# Fitting a minibinder to a MarR family regulator

The surface this binder covers is mostly helical, with a short loop between an acid-bearing stretch and an arginine-rich one. It belongs to a bacterial DNA-binding transcriptional regulator of the MarR family. All structures and binding outcomes here are computer predictions, not measurements.

Target sequence: MSGKPLSPQELRIWHAFKMMGEDVLERVGRDISDATGLSGADFGVLSRLADLGKGQMRQQVLAQSLGWDKSRLSHHLTRMQQRQLIERQEADQRVVLVVLTKQGKAKLDAARPIHAESIRRNLLARLSQQQIETIVRVSNLLGEDV

Starting binder, with two helices and 73 residues: SDFAEIRSSFGRILNKLDKAYDAFFELVAEAGGEDSEEFKEIDKLFHAMFKIYHRAFDKFEALEEEEEAAEEQ

Co-folded model of the target and the binder:
């Protein structure tokens, strides 16, 4: 029984879950990029540095927070550094510190209202309060420690 | 305004480039080819494209802001 294909209903649920994430995240990222030139990934890095790191984070901690592998984050940060949005400092041979610049902060601040409006338009305004509450409950359930 | 439309179009292009780069990197990472000359060549070309398109975005963003400031007088 373990290897049995998903039923049509199970596939429908899976596809709905995947498409919901892809559609909404795509629209939000597009709205930010159209207005500010920041990608969704750029915004994710900048917002974590500002909100979780109080302006700086160890690169490994940032990668864990994003759910990215170390190499992917390193390459993305190189592009952001070339745009002067962040800097990297080596605290010792094993620790890289990612630091939010004034320019990165300014870009983030310009993007925040666009990000908020996009989420409201593309997600929150389209759902009932009960549906929103259900999303939070399901997110907590699926995010439970394993 | 025309400047806002052009700026927005470059923003859209940048979003597509970012997605293309992520797809490229994911493929290479799965194959373990990050040290290959092909990866390094393509990575360099992507970075050059990002630099050029970001510069274009910034140019038209600045023109848009100048136009708005002039209209407020």
């Amino acid at each position: 029984m373990s290897g049995k294909p998903l039923s049509p209903q199970e596939l429908r649920i899976w596809h709905a879950f995947k498409m919901m994430g892809e559609d909404v995240l795509e629209r939000v990222g597009r709205d930010i990029s159209d207005a500010t030139g920041l990608s969704g990934a750029d915004f994710g890095v900048l917002s974590r540095l500002a909100d979780l790191g109080k302006g700086q984070m160890r690169q490994q901690v940032l990668a864990q927070s994003l759910g990215w592998d170390k190499s992917r984050l390193s390459h993305h940060l190189t592009r952001m550094q070339q745009r002067q949005l962040i800097e990297r400092q080596e605290a010792d041979q094993r620790v890289v510190l990612v630091v939010l610049t004034k320019q990165g902060k300014a870009k983030l601040d310009a993007a925040r209202p666009i990000h908020a409006e996009s989420i409201r338009r593309n997600l929150l305004a389209r759902l009932s309060q009960q549906q929103i509450e259900t999303i939070v409950r399901v997110s907590n359930l699926l995010g439970e420690d394993v | 305004s025309d400047f806002a439309e052009i700026r927005s179009s470059f923003g859209r292009i940048l979003n597509k480039l970012d997605k293309a780069y992520d797809a490229f990197f994911e493929l290479v990472a799965e194959a373990g080819g990050e040290d290959s000359e092909e990866f390094k060549e393509i990575d360099k070309l992507f970075h050059a494209m990002f630099k050029i398109y970001h510069r274009a975005f910034d140019k038209f963003e600045a023109l848009e802001e100048e136009e708005e400031a002039a209209e407020e007088q």

Each step modifies the best design so far and is compared with it. Substitutions are always in the binder, and the contact partners named are the target's.

## The target's arginine-rich face

Problem 1. Binder Asp22, in helix 1, forms a salt bridge with Arg72, and His47, in helix 2, rests on Arg79. Do D22L and H47Y weaken the interaction?

Solution. Yes, the predicted interaction weakens, and no reliable pose emerges. Leucine cannot form a salt bridge, though tyrosine's bulk may also matter.

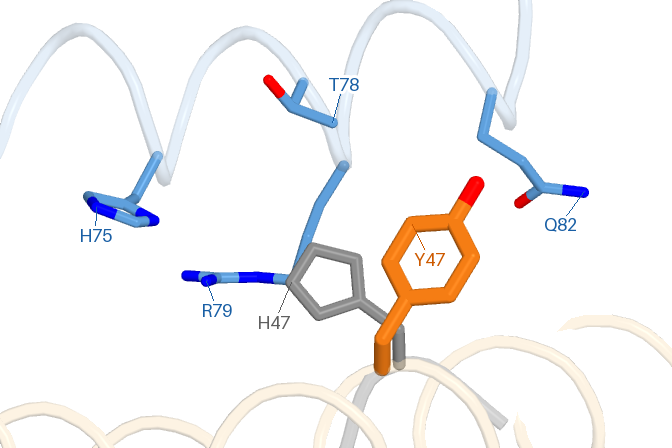
H47Y near target His75, Thr78, Arg79 and Gln82, with the old side chain gray, the new one orange and the target blue. Here and below, any dashes link polar atoms that lie close in one sampled model; only those that persist from model to model count as bonds in the text.

Problem 2. Binder Asn15 touches Ser33, His47 touches Arg79, and His54 hydrogen-bonds to Arg83. Do N15E, H47N and H54F help or hurt?

Solution. They hurt predicted binding badly, leaving the pose uncertain. Glu15 may be repelled by target Glu26, but no single cause is isolated.

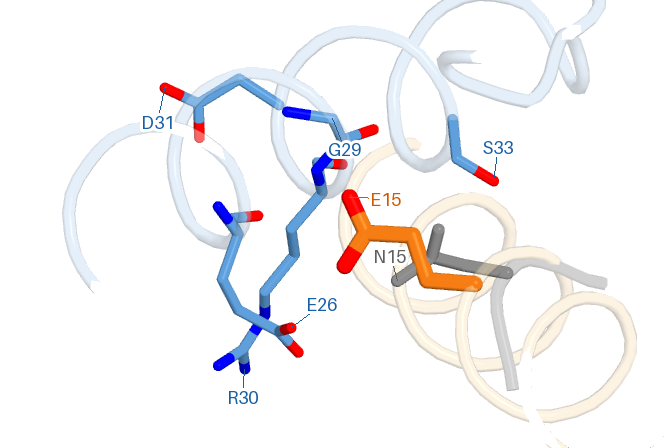
N15E, overlaid on the earlier pose, near target Glu26, Arg30 and Ser33.

Problem 3. Binder Asp18 touches Ser39 and pairs with Arg79, while Phe25 lies against Ser71, Arg72 and His75. Would a D18Y, F25L variant lose grip?

Solution. Yes, its predicted grip loosens greatly, with no dependable pose. Losing an acid and an aromatic ring plausibly costs both attraction and packing.

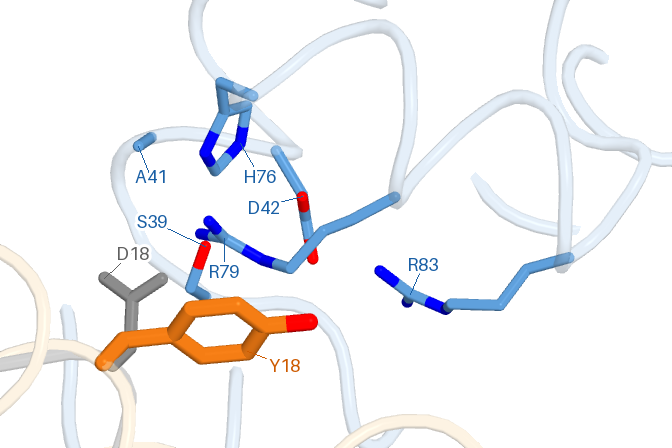
D18Y, overlaid on the earlier pose, near target Ser39, Asp42 and Arg79.

Problem 4. Binder Asp18 and Asp22 pair with Arg79 and Arg72, respectively. After D18E and D22E, how well does the binder bind?

Solution. The prediction is about as well as before. Both salt bridges survive, probably because flexible arginines accommodate longer acids. The starting design remains the best so far.

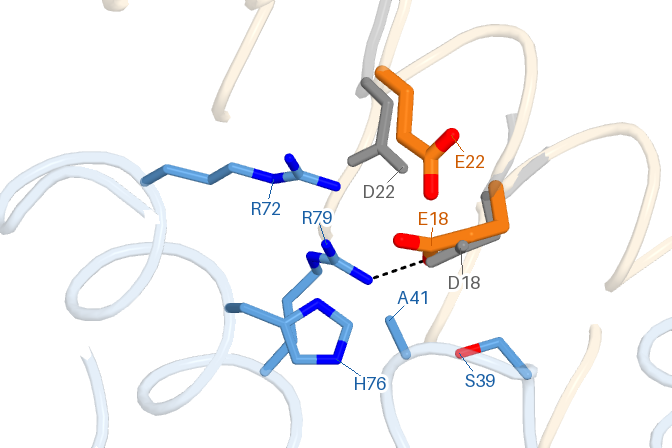
D18E and D22E near target Ser39, Arg72 and Arg79.

Problem 5. Binder Ser8 grazes Asp34, Asp18 pairs with Arg79, and Phe25 covers Ser71, Arg72 and His75. Do S8R, D18E and F25G improve or worsen binding?

Solution. They worsen predicted binding sharply, and the pose is unresolved. D18E is tolerated in step 4, so suspicion falls on the others, especially glycine, which removes the ring and tends to destabilize helices.

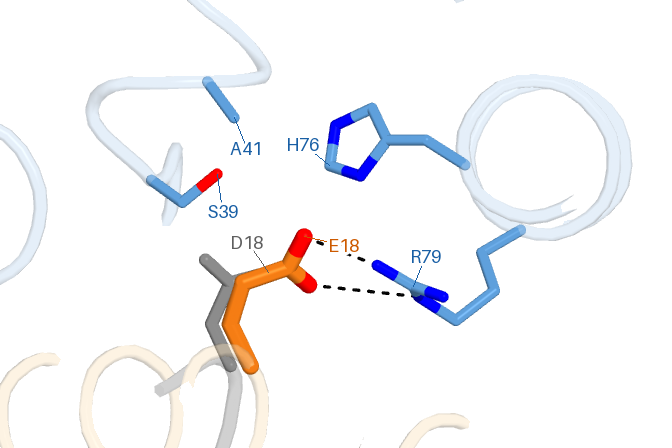
D18E near target Ser39, His76 and Arg79.

## Around target Ser33 and along the binder's helices

Problem 6. Binder Asn15 touches Ser33, and His47 touches Arg79. Claim: the N15F, H47N variant beats the best design so far. Agree or disagree?

Solution. Agree, it is predicted to bind better, and both substitutions carry forward. Phe15 spreads across Glu26, Gly29, Arg30 and Ser33, while Asn47 still meets Arg79. The ring probably exploits the space over glycine, although binder Asp18 and Lys19 lose their salt bridges.

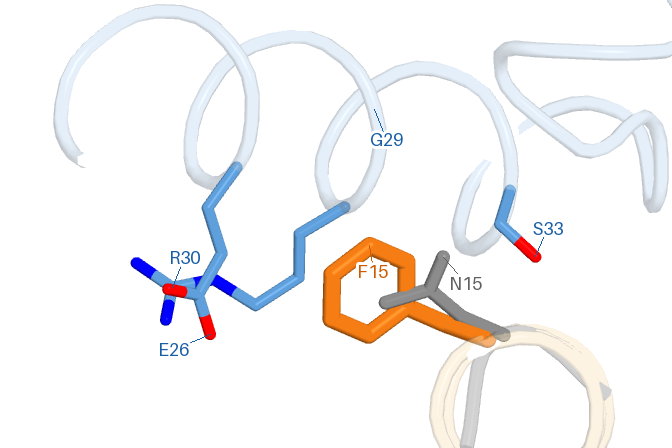
N15F near target Glu26, Gly29, Arg30 and Ser33.

Problem 7. Binder Lys16 has no steady partner, and His54 hydrogen-bonds to Arg83. Do K16N and H54W weaken the interaction?

Solution. Yes, the predicted interaction is far weaker, without a trustworthy pose. Asparagine suits helices poorly and tryptophan needs room, but this step cannot separate their effects.

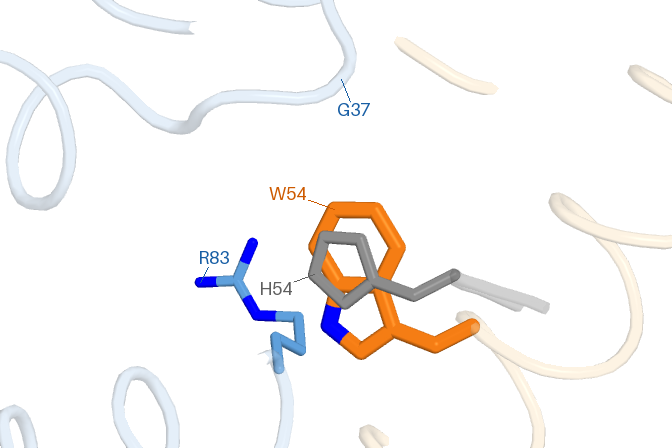
H54W near target Gly37 and Arg83.

Problem 8. Binder Ile52 and Ala56, in helix 2, make no lasting target contact. Do I52E and A56K help or hurt?

Solution. They hurt, in the model. Neither new residue engages the target, so contacts offer no explanation. The charges might disturb the binder's own packing.

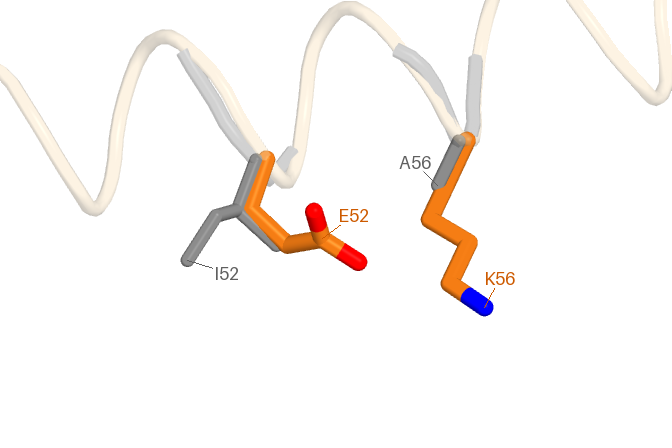
I52E and A56K, with no target residue close enough to draw.

Problem 9. Binder Ser8 and Asp43 only brush Asp34 and His75, respectively, and Ile42 has no steady partner. Would an S8K, I42K, D43E variant lose grip?

Solution. Yes, its modelled grip loosens severely, and its placement is uncertain. Such faint original contacts explain little, though lysine may disrupt packing that Ile42 provides within the binder.

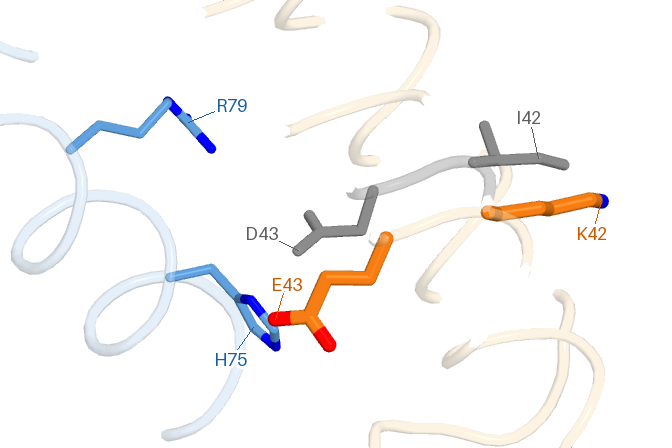
D43E and I42K, overlaid on the earlier pose, near target His75 and Arg79.

Problem 10. Binder Gly11 makes a backbone hydrogen bond with Ser33, Tyr21 leans on Arg79, and Glu61 pairs with Lys107. After G11H, Y21D and E61D, how well does the binder bind?

Solution. It is predicted to bind far less well, with no clear pose. Histidine may crowd the close backbone approach, while the aspartates remove a ring and shorten an acid's reach.

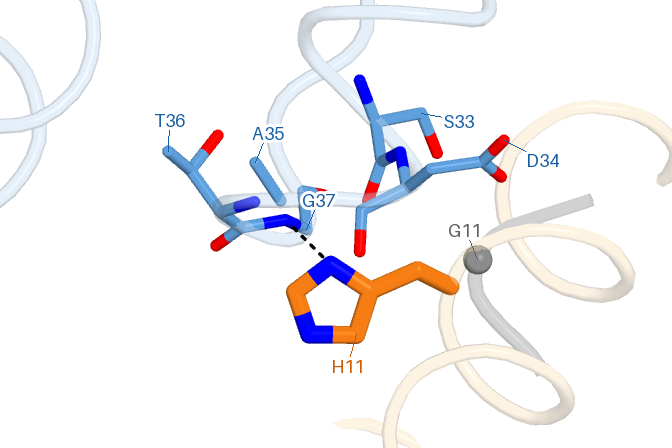
G11H near target Ser33, Asp34 and Gly37.

## The target's Gly37 loop and neighbouring arginines

Problem 11. Binder Asp18 touches Ser39, His54 hydrogen-bonds to Arg83, and Asp58 skims Lys107. Do D18E, H54W and D58L improve or worsen binding?

Solution. They improve predicted binding, and all carry forward. Trp54 contacts Gly37, Arg83, Leu85 and Lys107. Glu18 hydrogen-bonds to Ser39 despite nearby Asp42, Leu58 grazes Gln103 and Lys107, and binder Leu14 now reaches Gly37. Broader packing may explain the gain, but step 7 shows that tryptophan's presence does not guarantee one.

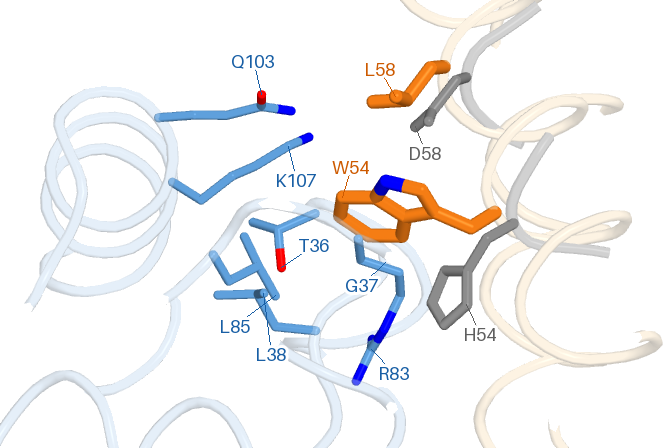
H54W and D58L near target Gly37, Arg83, Leu85 and Lys107.

Problem 12. Binder Glu18 hydrogen-bonds to Ser39, and Phe50 lies on Arg79. Claim: the E18Q, F50M variant is a better binder. Agree or disagree?

Solution. Disagree; it is predicted to bind much worse. Gln18 touches Ser39 without the hydrogen bond, and Met50 scarcely reaches Arg79 and Arg83. These losses apparently outweigh new contacts from binder Asp43 and Phe46 to Arg79.

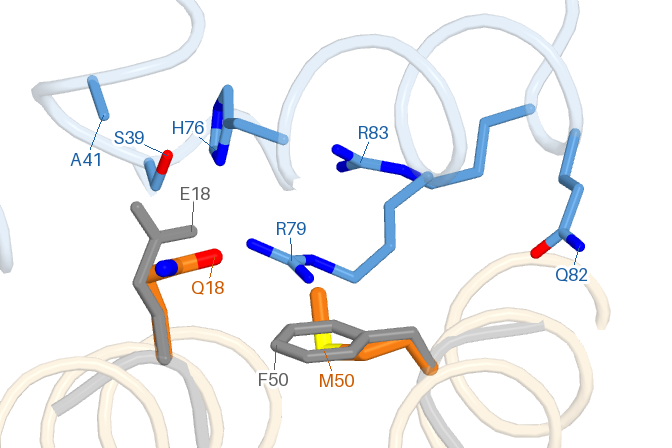
E18Q and F50M near target Ser39, Arg79 and Arg83.

Problem 13. Binder Asp22 pairs with Arg72, and Phe39 rests on His75. Do D22Y and F39Q weaken the interaction?

Solution. Yes, the computed interaction weakens greatly, and no convincing pose remains. As in step 1, the acid at position 22 is gone, though losing the Phe39 ring could matter as much.

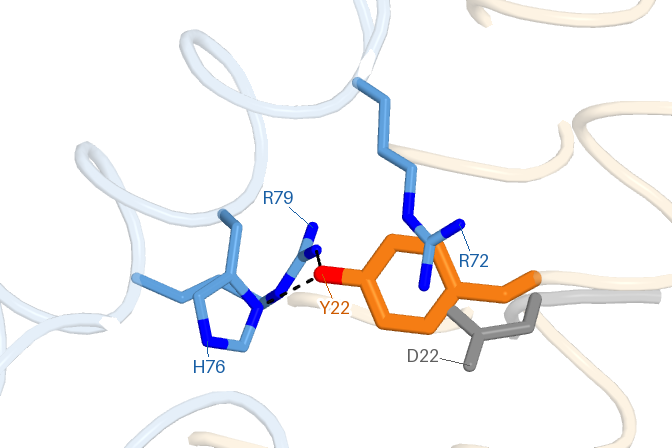
D22Y near target Arg72, His76 and Arg79.

Problem 14. Glu34, in the binder's loop, hydrogen-bonds to Ser71 but sits near Asp69. Binder Phe50 touches Arg79, and Lys51 has no steady partner. Do E34L, F50Y and K51L help or hurt?

Solution. They help predicted binding, and all are kept. Tyr50 spans Arg79 and Arg83, Leu51 meets Arg83, and Leu34 just brushes Ser71. Binder Lys19 regains Glu26 and Phe46 reaches Arg79, while Glu18 loses its packing against Ser39. Better arginine coverage and less charge repulsion may both contribute.

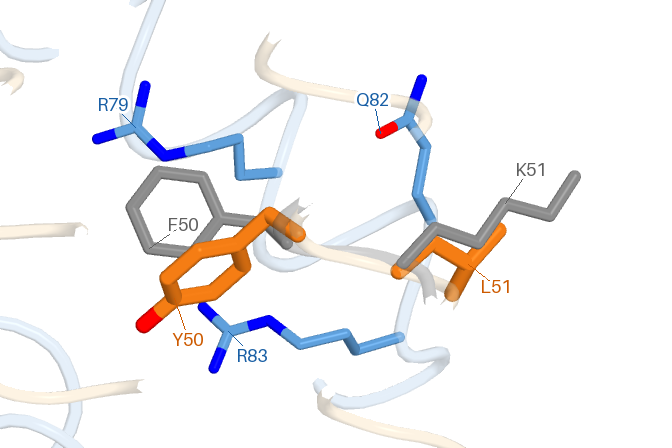
F50Y and K51L near target Arg79, Gln82 and Arg83.

## Across the interface, from target Glu26 to Lys107

Problem 15. Binder Phe15 covers the Gly29 patch, Lys19 pairs with Glu26, and Tyr21 touches Arg79. Would an F15K, K19G, Y21K variant lose grip?

Solution. Yes, its predicted grip loosens drastically, with no credible pose. Rings give way to positive charges beside target arginines, and glycine removes a salt bridge. Any of these could be responsible.

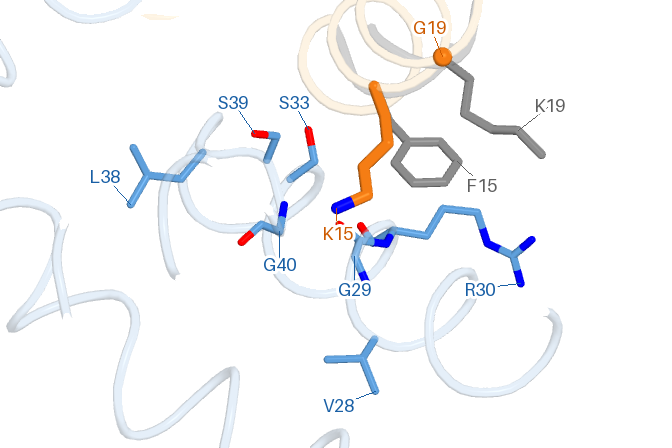
F15K and K19G, overlaid on the earlier pose, near target Gly29, Arg30 and Ser33.

Problem 16. Binder Phe3 has no steady partner, and Asp43 grazes His75. After F3V and D43E, how well does the binder bind?

Solution. It is expected to bind about as well, and neither substitution is kept. Glu43 hydrogen-bonds to His75 and binder Tyr21 to Arg79, but Tyr50 leaves Arg79, perhaps cancelling the gains. D43E thus seems an unlikely culprit in step 9.

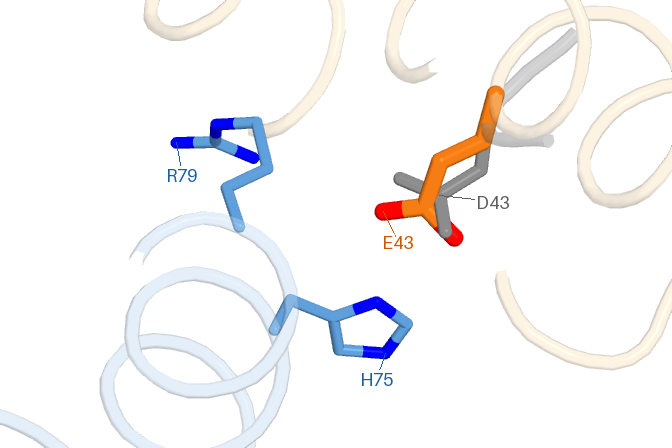
D43E near target His75 and Arg79.

Problem 17. Binder Leu34 brushes Ser71, and Trp54 contacts Gly37, Leu38, Arg83, Leu85 and Lys107. Do L34A and W54I improve or worsen binding?

Solution. They worsen predicted binding greatly. Ala34 has no steady partner and Ile54 retains only Arg83, while binder Leu14 and Lys19 lose contacts. Losing tryptophan's broad face is the likelier cause, though it is not isolated.

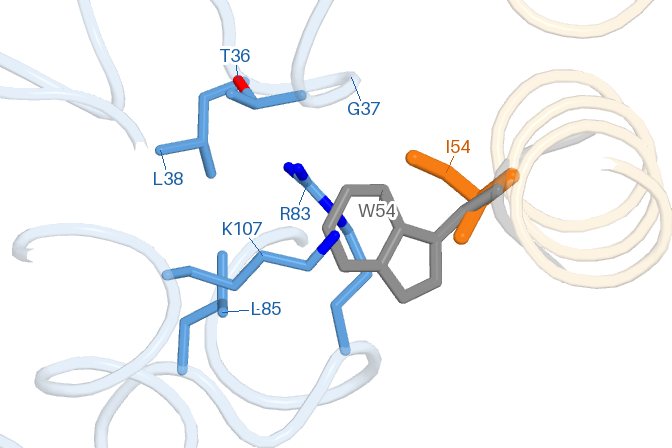
W54I near target Gly37, Leu38, Arg83, Leu85 and Lys107.

Problem 18. Binder Ser8 skims Asp34, while Ile42 and Glu68 lack steady partners. Claim: the S8E, I42V, E68K variant binds better. Agree or disagree?

Solution. Disagree; predicted binding is about equal, so nothing is kept. Glu8 gains contact with Asp34 but shares its charge, and binder Lys19 and Phe57 lose Glu26 and Ala35, respectively. Val42 and Lys68 stay clear of the target.

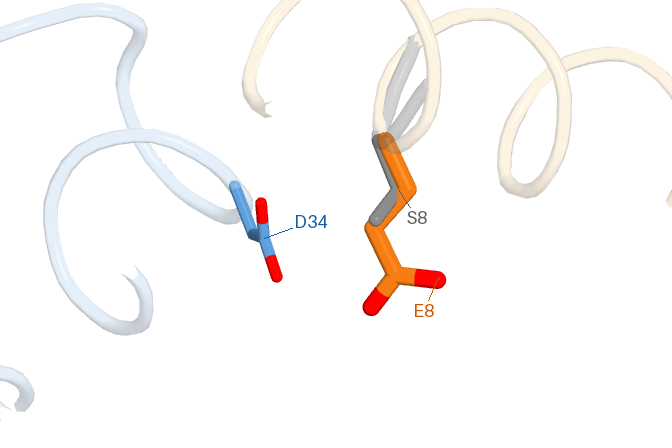
S8E beside target Asp34.

## What the target wants from a binder

The best design overall comes from step 14 and carries N15F, D18E, E34L, H47N, F50Y, K51L, H54W and D58L. Its interface is confidently modelled, and it is predicted to bind far better than the start.

Final sequence: SDFAEIRSSFGRILFKLEKAYDAFFELVAEAGGLDSEEFKEIDKLFNAMYLIYWRAFLKFEALEEEEEAAEEQ

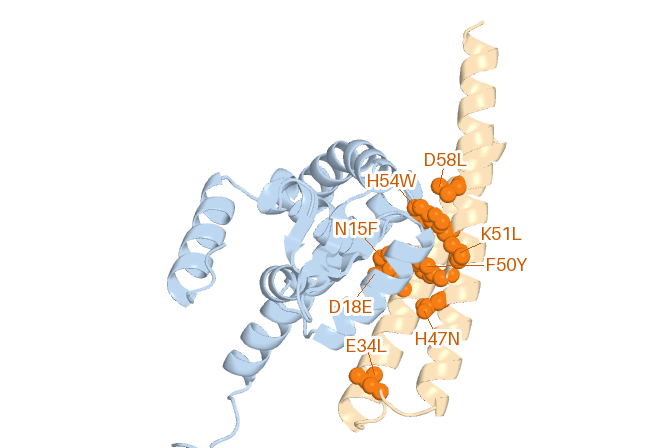
The final complex, with the target pale blue, the binder pale orange and side chains that differ from the start as orange spheres.

The predictions favor aromatic binder residues along this surface: Phe15 over target Gly29, Phe25 and Phe39 against His75, Tyr21, Phe46 and Tyr50 around Arg79, and Trp54 and Phe57 at the Gly37 loop. Binder Leu14 and Leu51 add nonpolar packing.

They also favor binder Arg7 and Arg12 at target Asp34, Lys19 at Glu26, Glu61 at Lys107, acids at positions 18 and 22, and tiny Gly11 beside Ser33. Because substitutions always come in groups, these individual preferences are inferences.

The predictions argue against stripping interface rings, replacing helical residues with glycine, and putting charges at hydrophobic binder positions such as 42 and 52, even though these make no steady contact with the target.